# Side-chain replacements in a nanobody against a STAS/SEC14 domain protein

The target is a STAS/SEC14 domain-containing protein from Cytophagales.

Target sequence: MQTLFSSAYLYIYLHRTTHPTLELHWLDFVPSADFRACIDELMRLARAHQAKALIADNRLLRALRQADLQWSGDVVFRGLSELGGQRFAAVESLDAMNRMGVQALVATVIPDTALTSQFFTTIEEARAWATAPL

Starting nanobody, numbered sequentially along its chain: EVKLVESGGGLVQPGGSLRLSCAASGFTSGIIRMAWYRQTPGKQRDLVADIIKGDIIDYGDSVKGRFTISRDNTKNTVYLQMNSLKPEDTAVYYCTAVRRRPSGGISADESWGQGTQVTVSS

Predicted starting complex, target first:
Amino acid sequence: MQTLFSSAYLYIYLHRTTHPTLELHWLDFVPSADFRACIDELMRLARAHQAKALIADNRLLRALRQADLQWSGDVVFRGLSELGGQRFAAVESLDAMNRMGVQALVATVIPDTALTSQFFTTIEEARAWATAPL
Amino acid sequence: EVKLVESGGGLVQPGGSLRLSCAASGFTSGIIRMAWYRQTPGKQRDLVADIIKGDIIDYGDSVKGRFTISRDNTKNTVYLQMNSLKPEDTAVYYCTAVRRRPSGGISADESWGQGTQVTVSS
Repeated sequence: MQTLFSSAYLYIYLHRTTHPTLELHWLDFVPSADFRACIDELMRLARAHQAKALIADNRLLRALRQADLQWSGDVVFRGLSELGGQRFAAVESLDAMNRMGVQALVATVIPDTALTSQFFTTIEEARAWATAPL
Repeated sequence: EVKLVESGGGLVQPGGSLRLSCAASGFTSGIIRMAWYRQTPGKQRDLVADIIKGDIIDYGDSVKGRFTISRDNTKNTVYLQMNSLKPEDTAVYYCTAVRRRPSGGISADESWGQGTQVTVSS
């Protein structure tokens, strides 16, 4: 897999095996403005590569401000769906508040999109599901 | 500024083993990620393995189960133990380190080693 974006908070990788799949890995707690900048870059790359699936490795991501969480759900899930994206896989955060927030966000926003979502505890399971033939 | 010195590359037979080392020096405080990448001519660099904050380790699919990344924080050194080597593992292997800038924001200082050749030949 190719590294598309390297930063202090987030790495983004491209899988090219069956369909374009972006995988993002959060490295640390991320301040609000930096979180939004990272999400903007994710969406730029999703458009550039015509991503069909997104894998979010949230293991090190902590609780987000509610406004940032809601904003990111609207931008990412609706944006990915508009590009023709079909799958969102999340590796659950070690932080219980992040897990609850992301679960609630997915339950609220995904039903209004063409996406299917699933939660995992390992990156290997998330990769297998997201990159499986459409 | 972080400086990286790689060692341990060489020629080995299929099924053999090598251990790569990458020693970091200079402004090593604030390193948040160290990784190994590999590159064959005409291709993009591929992630082999990384280690984030000492706790989170990821591998590329083609090396998982055969390669092991580890870190000795007392020496600021990262290792790649490569077992069960195959001809397709032949590449230049690069060490990289990412250090968080004190100024904040999403920018980071990324340093790369010069690379070490690994050749697996029958």

All structures and outcomes here are computed predictions, untested by experiment.

## Val98Asn

The first candidate carries Val98Asn in the nanobody's CDR3. The predicted verdict: strongly destabilizing for binding, compared with the starting design, which serves as the reference until a candidate improves on it.

Val98 only grazes target Ser7 and Tyr11, yet with asparagine there the nanobody cannot be placed reliably on the target. Such light contacts do not explain the loss. Valine may instead support the base of the loop in a way that a polar amide cannot.

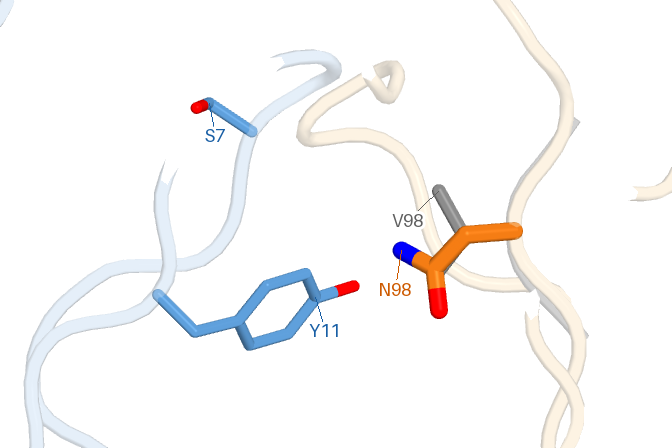
Val98Asn laid onto the reference pose near target Ser7 and Tyr11, with the old side chain gray, the new one orange and target residues blue. Only one of the repeated predictions is pictured each time, with dashes for its possible hydrogen bonds; some don't hold up in repeat predictions, and the text doesn't count them.

## Arg33Ile and Ile106Pro

The expected effect on affinity of Arg33Ile with Ile106Pro is detrimental.

In CDR1, Arg33 lies against target Tyr11 and hydrogen-bonds to Tyr13. In CDR3, Ile106 meets target Tyr9, Asp34 and Ala37, while its backbone pairs with that of Ala8. The candidate has no dependable binding mode. An isoleucine side chain cannot hydrogen-bond, and proline restricts the backbone and lacks an amide hydrogen, so either replacement could be responsible.

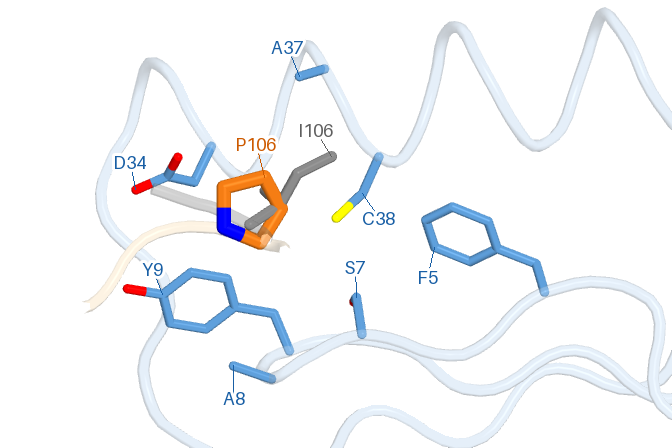
Ile106Pro among target residues including Ala8, Tyr9, Asp34 and Ala37.

## Gly105Arg and Glu110His

For binding to the target, Gly105Arg with Glu110His is predicted to be very harmful.

Both CDR3 positions are peripheral: Gly105 brushes target Ala8, Tyr9 and Asp34, and Glu110 just reaches target Ser6. No convincing complex emerges after the change. Arginine may crowd the loop or forbid a bend that glycine allows, but its effect cannot be separated from that of histidine.

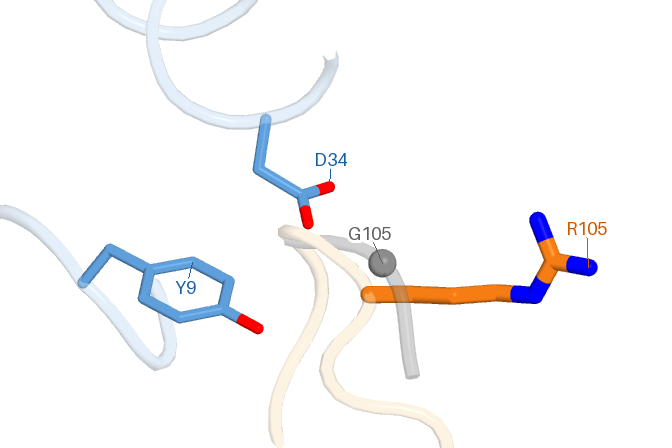
Gly105Arg beside target Tyr9 and Asp34.

## Ile56Ser

The change here is Ile56Ser, in CDR2. The computed verdict: neutral for binding, so the reference stands.

Isoleucine rests against target Leu60, and serine does too. Since a small polar residue serves about as well, the hydrophobic bulk of isoleucine appears dispensable here.

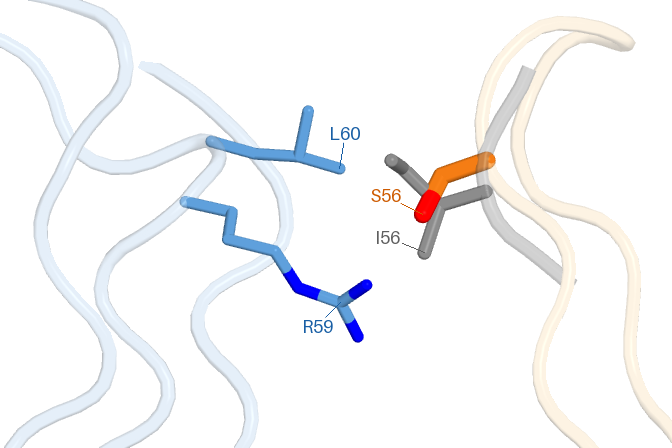
Ile56Ser next to target Arg59 and Leu60.

## Gly105Pro

The modelled effect on affinity of Gly105Pro is severely detrimental.

Glycine's contacts with target Ala8, Tyr9 and Asp34 are faint, but the proline candidate finds no well-defined position on the target. Exchanging the most flexible residue for the most constrained probably distorts CDR3, right beside the backbone hydrogen bond of nanobody residue 106. A residue can matter even when it touches little.

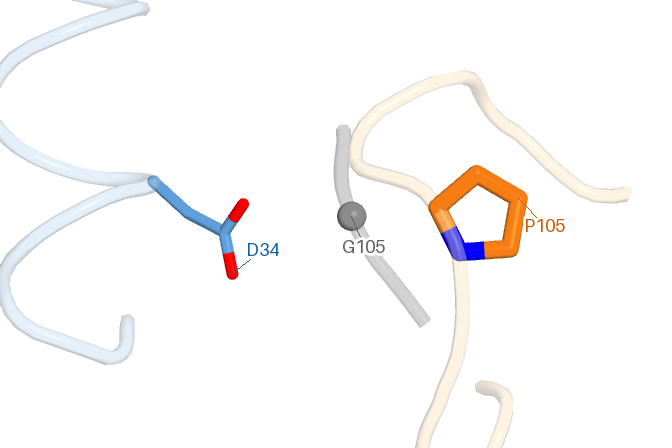
Gly105Pro near target Asp34.

## Ile56Ala and Ile106Thr

For binding to the target, Ile56Ala with Ile106Thr is expected to be very harmful.

Ile56 contacts target Leu60, and Ile106 contacts target Tyr9, Asp34 and Ala37. Their successors' contacts are unknown, because the complex becomes uncertain. As position 56 tolerates serine, suspicion falls on Thr106, which is shorter and more polar than isoleucine, although this pair does not isolate it.

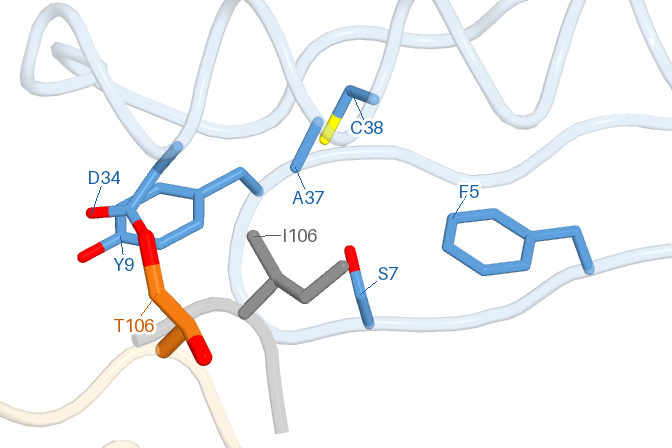
Ile106Thr with target Phe5, Ser7, Tyr9, Asp34, Ala37 and Cys38.

## Tyr59Arg and Gly105Leu

This candidate combines Tyr59Arg and Gly105Leu. The predicted verdict: destabilizing for binding.

Tyr59, in CDR2, hydrogen-bonds to target Arg127 through its backbone. Arginine could keep that bond in principle, but would bring two positive charges close together. Leucine adds bulk where Gly105 skims the target. Without a trustworthy bound structure, both explanations remain open.

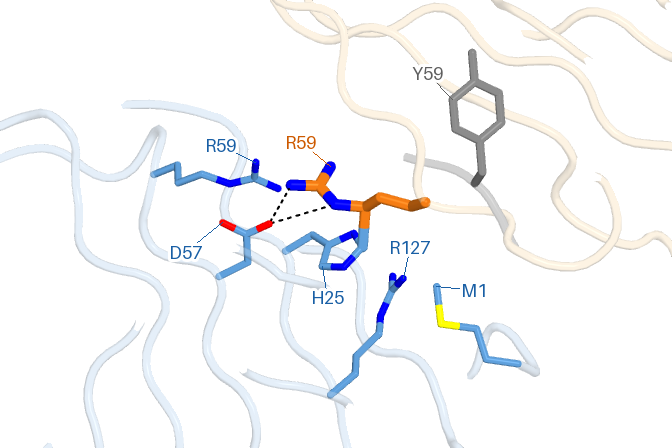
Tyr59Arg near target residues including His25, Arg59 and Arg127.

## Asp58Ile and Gly105Leu

The computed effect on affinity of Asp58Ile with Gly105Leu is detrimental.

Asp58, in CDR2, has mixed surroundings on the target: it touches and hydrogen-bonds to His25 and forms a salt bridge with Arg59, but sits near the like charge of Asp57. Isoleucine gives up both attraction and repulsion, and the candidate has no reliable placement. Every candidate so far that replaces Gly105 does worse, so this result says little about Ile58 alone.

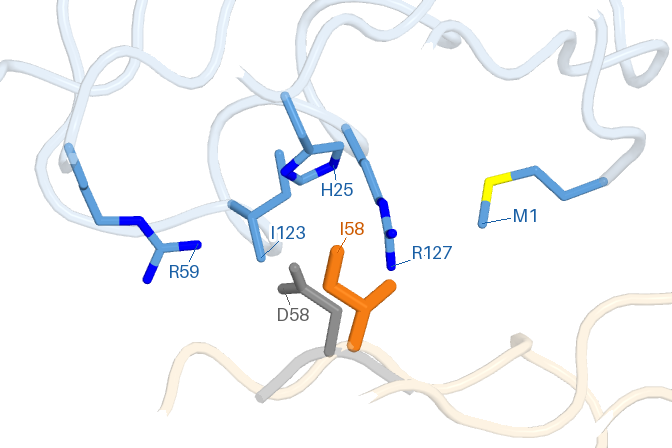
Asp58Ile with target Met1, His25, Arg59, Ile123 and Arg127.

## Ile56Ser and Ala108Val

For binding to the target, Ile56Ser with Ala108Val is predicted to be highly beneficial. This candidate becomes the reference.

Ser56 keeps the contact with target Leu60. In CDR3, Ala108 rests on target Ala8 alone, whereas valine reaches both Ser7 and Ala8. Because Ile56Ser by itself is neutral, the gain most likely comes from valine, whose two extra methyl groups seem to cover this target loop more fully.

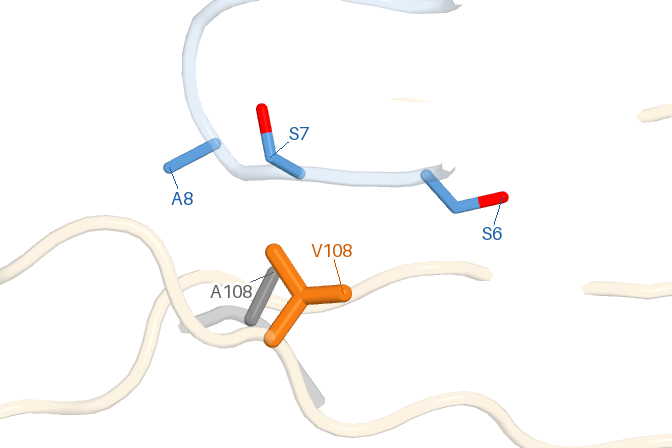
Ala108Val against target Ser6, Ser7 and Ala8.

## Arg100Leu and Val108Trp

The replacements are Arg100Leu and Val108Trp, both in CDR3. The modelled verdict: strongly destabilizing for binding.

Arg100 hydrogen-bonds to target Tyr9, which a leucine side chain cannot do. Tryptophan is far larger than the valine lying on target Ser7 and Ala8, and may not fit. The candidate yields no credible complex, and either change could account for that.

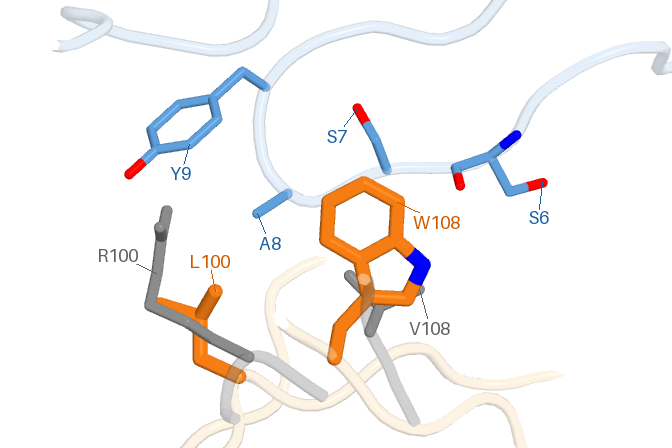
Val108Trp and Arg100Leu laid onto the reference pose beside target Ser6, Ser7, Ala8 and Tyr9.

## Ile52Leu and Ile106Met

The expected effect on affinity of Ile52Leu with Ile106Met is beneficial, and both pass into the reference.

In CDR2, Ile52 contacts target Leu27, while leucine, which branches farther from the backbone, meets the rings of target Tyr11, Tyr13 and His25. Met106 retains the backbone bond to target Ala8 and the contacts with Tyr9 and Asp34, exchanging Ala37 for Ser7 and Cys38.

The nanobody also shifts. Its Ile32 now touches target Leu27, and its Lys53 reaches target Leu60 and hydrogen-bonds to the Leu27 backbone. Hydrogen bonds from nanobody Arg33, Tyr37 and Leu47 to target Tyr13, Thr3 and Met1, respectively, are lost. The improvement thus accompanies a rearrangement well beyond the two replaced residues.

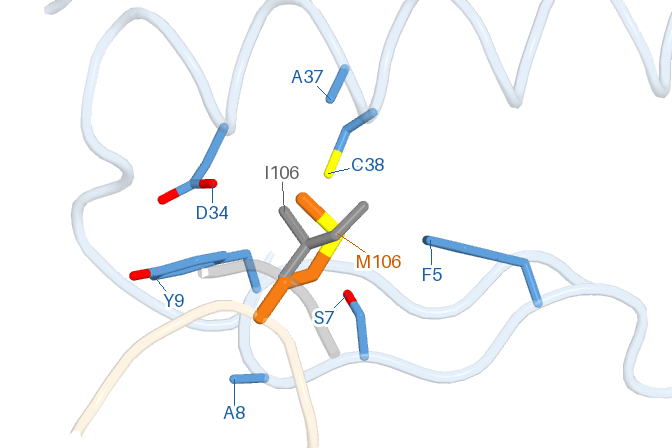
Ile106Met among target residues including Ser7, Tyr9, Asp34 and Cys38.

## Met106Ile

For binding to the target, the reversion Met106Ile is predicted to be inconsequential. The reference keeps methionine.

Isoleucine preserves the backbone bond to target Ala8 and the contacts with Ser7 and Tyr9, but not those with Asp34 and Cys38, which therefore seem to add little. This result also separates the preceding pair, pointing to Leu52 as the main source of its gain.

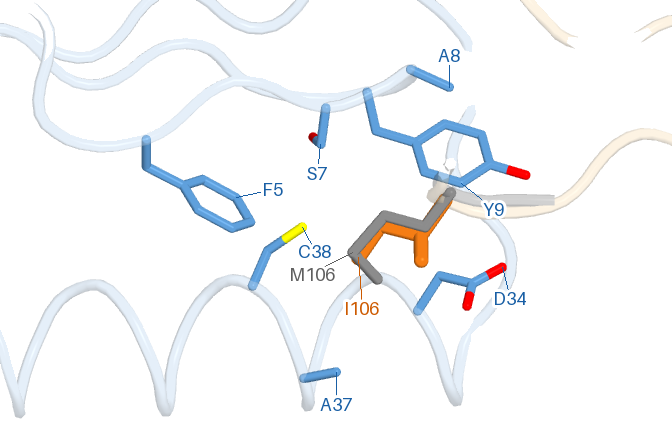
Met106Ile among target residues including Ser7, Ala8, Tyr9 and Cys38.

## Gly54Ala and Ser56Asp

This candidate carries Gly54Ala and Ser56Asp in CDR2. The computed verdict: strongly destabilizing for binding.

In the reference, the Gly54 backbone hydrogen-bonds to target Arg59, and Ser56 now bonds to target His25, Asp57 and Arg59. Ala54 loses the backbone bond and touches target Leu60. Asp56 keeps the bond to target His25 and gains a salt bridge with Arg59, but puts a negative charge beside Asp57. That repulsion, the lost backbone bond, or both may outweigh the new salt bridge.

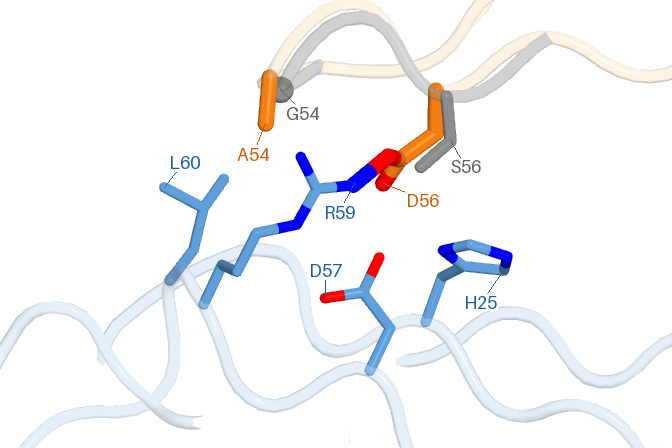
Ser56Asp and Gly54Ala with target His25, Asp57, Arg59 and Leu60.

## Arg100Trp and Gly105Leu

The predicted effect on affinity of Arg100Trp with Gly105Leu is severely detrimental.

In the current reference, Arg100 hydrogen-bonds to the backbone of target Ala8 and forms a salt bridge with Asp28. Tryptophan still touches Ala8 but makes neither bond. Leu105 sits more firmly than glycine on target Tyr9 and Asp34, and nanobody Ile32 gains target Tyr11. However, target Ala8 loses its contacts with nanobody Ile32 and Val108 and its backbone bond to Met106. Together the bulky replacements appear to loosen the hold on this loop.

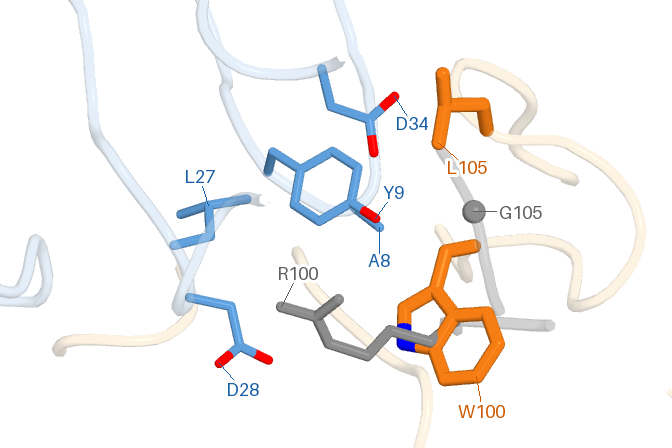
Gly105Leu and Arg100Trp with target Ala8, Tyr9, Leu27, Asp28 and Asp34.

## Ile57Pro

For binding to the target, Ile57Pro in CDR2 is expected to be harmful.

The Ile57 backbone hydrogen-bonds to target Arg127, which proline scarcely reaches. Its ring probably forces a less suitable backbone geometry. New contacts from nanobody Leu52 to target Leu27 and from nanobody Met106 to target Phe5 apparently do not compensate.

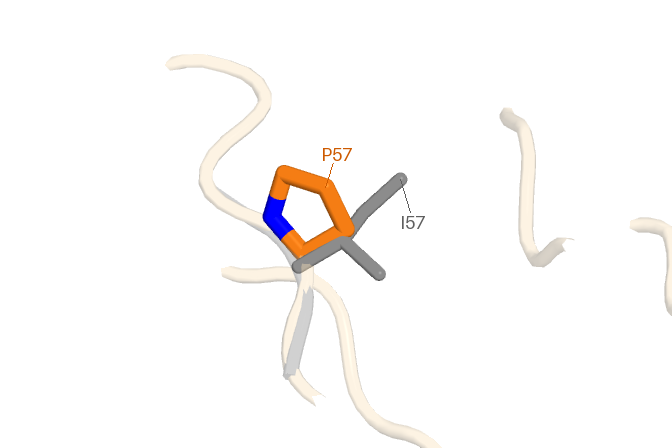
Ile57Pro, with no target residue near enough to be drawn.

## Asp58Ile

The change is Asp58Ile alone. The predicted verdict: stabilizing for binding, making this candidate the reference.

In the shifted pose, Asp58 touches target Met1 and hydrogen-bonds to its backbone, with no salt bridge left to lose. Isoleucine gives up that bond but lies against both Met1 and Tyr13 of the target, whose largely nonpolar side chains plausibly suit it. Nanobody Leu52, Ser56 and Met106 also gain packing against target Leu27, His25 and Phe5, respectively. The earlier loss with Asp58Ile may reflect the accompanying Gly105Leu, the different pose, or both.

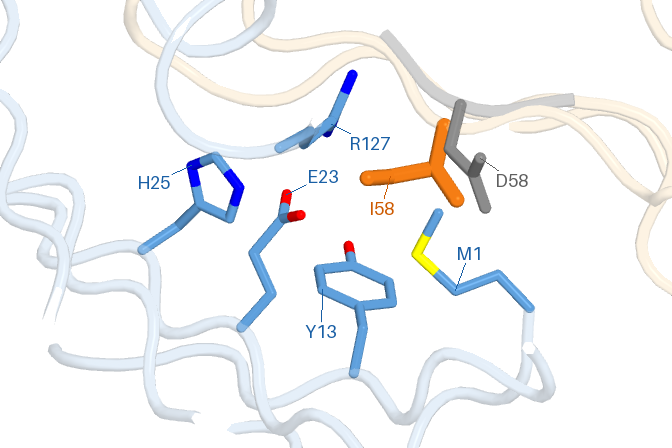
Asp58Ile with target Met1, Tyr13, Glu23, His25 and Arg127.

## Ile52Leu, Ile56Ser, Asp58Ile, Ile106Met and Ala108Val together

The best design of the series carries these five replacements. Its interface is modelled with confidence, and it is predicted to bind far better than the starting nanobody.

Final sequence: EVKLVESGGGLVQPGGSLRLSCAASGFTSGIIRMAWYRQTPGKQRDLVADILKGDSIIYGDSVKGRFTISRDNTKNTVYLQMNSLKPEDTAVYYCTAVRRRPSGGMSVDESWGQGTQVTVSS

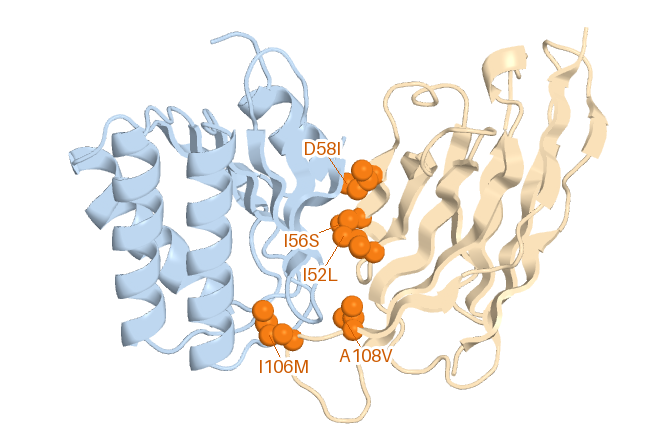
The whole final complex, with the target pale blue, the nanobody pale orange and the side chains that differ from the start as orange spheres.

Against this target, the predictions favor a CDR3 fitted closely around the target loop from Ser7 to Tyr9. That means compact valine at nanobody position 108, methionine or isoleucine at 106 with its backbone bonded to target Ala8, and arginine at 100 reaching target Ala8 and Asp28. Nanobody Val98 and Gly105 are best kept despite their sparse contacts.

In CDR2, they favor leucine at 52 against target Tyr11, Tyr13, His25 and Leu27 and, in that setting, isoleucine at 58 against target Met1 and Tyr13. Small, uncharged Ser56 bonds to target His25 and Arg59, nanobody Lys53 pairs with target Asp28, and the backbones of nanobody Gly54 and Ile57 engage target Arg59 and Arg127.

The predictions disfavor asparagine at nanobody position 98 and proline at 57 or 105. With less certainty, since these appear only in pairs, they also disfavor bulky residues at 105, tryptophan at 108, threonine or proline at 106, the loss of Arg100, and a negative charge at 56 beside target Asp57.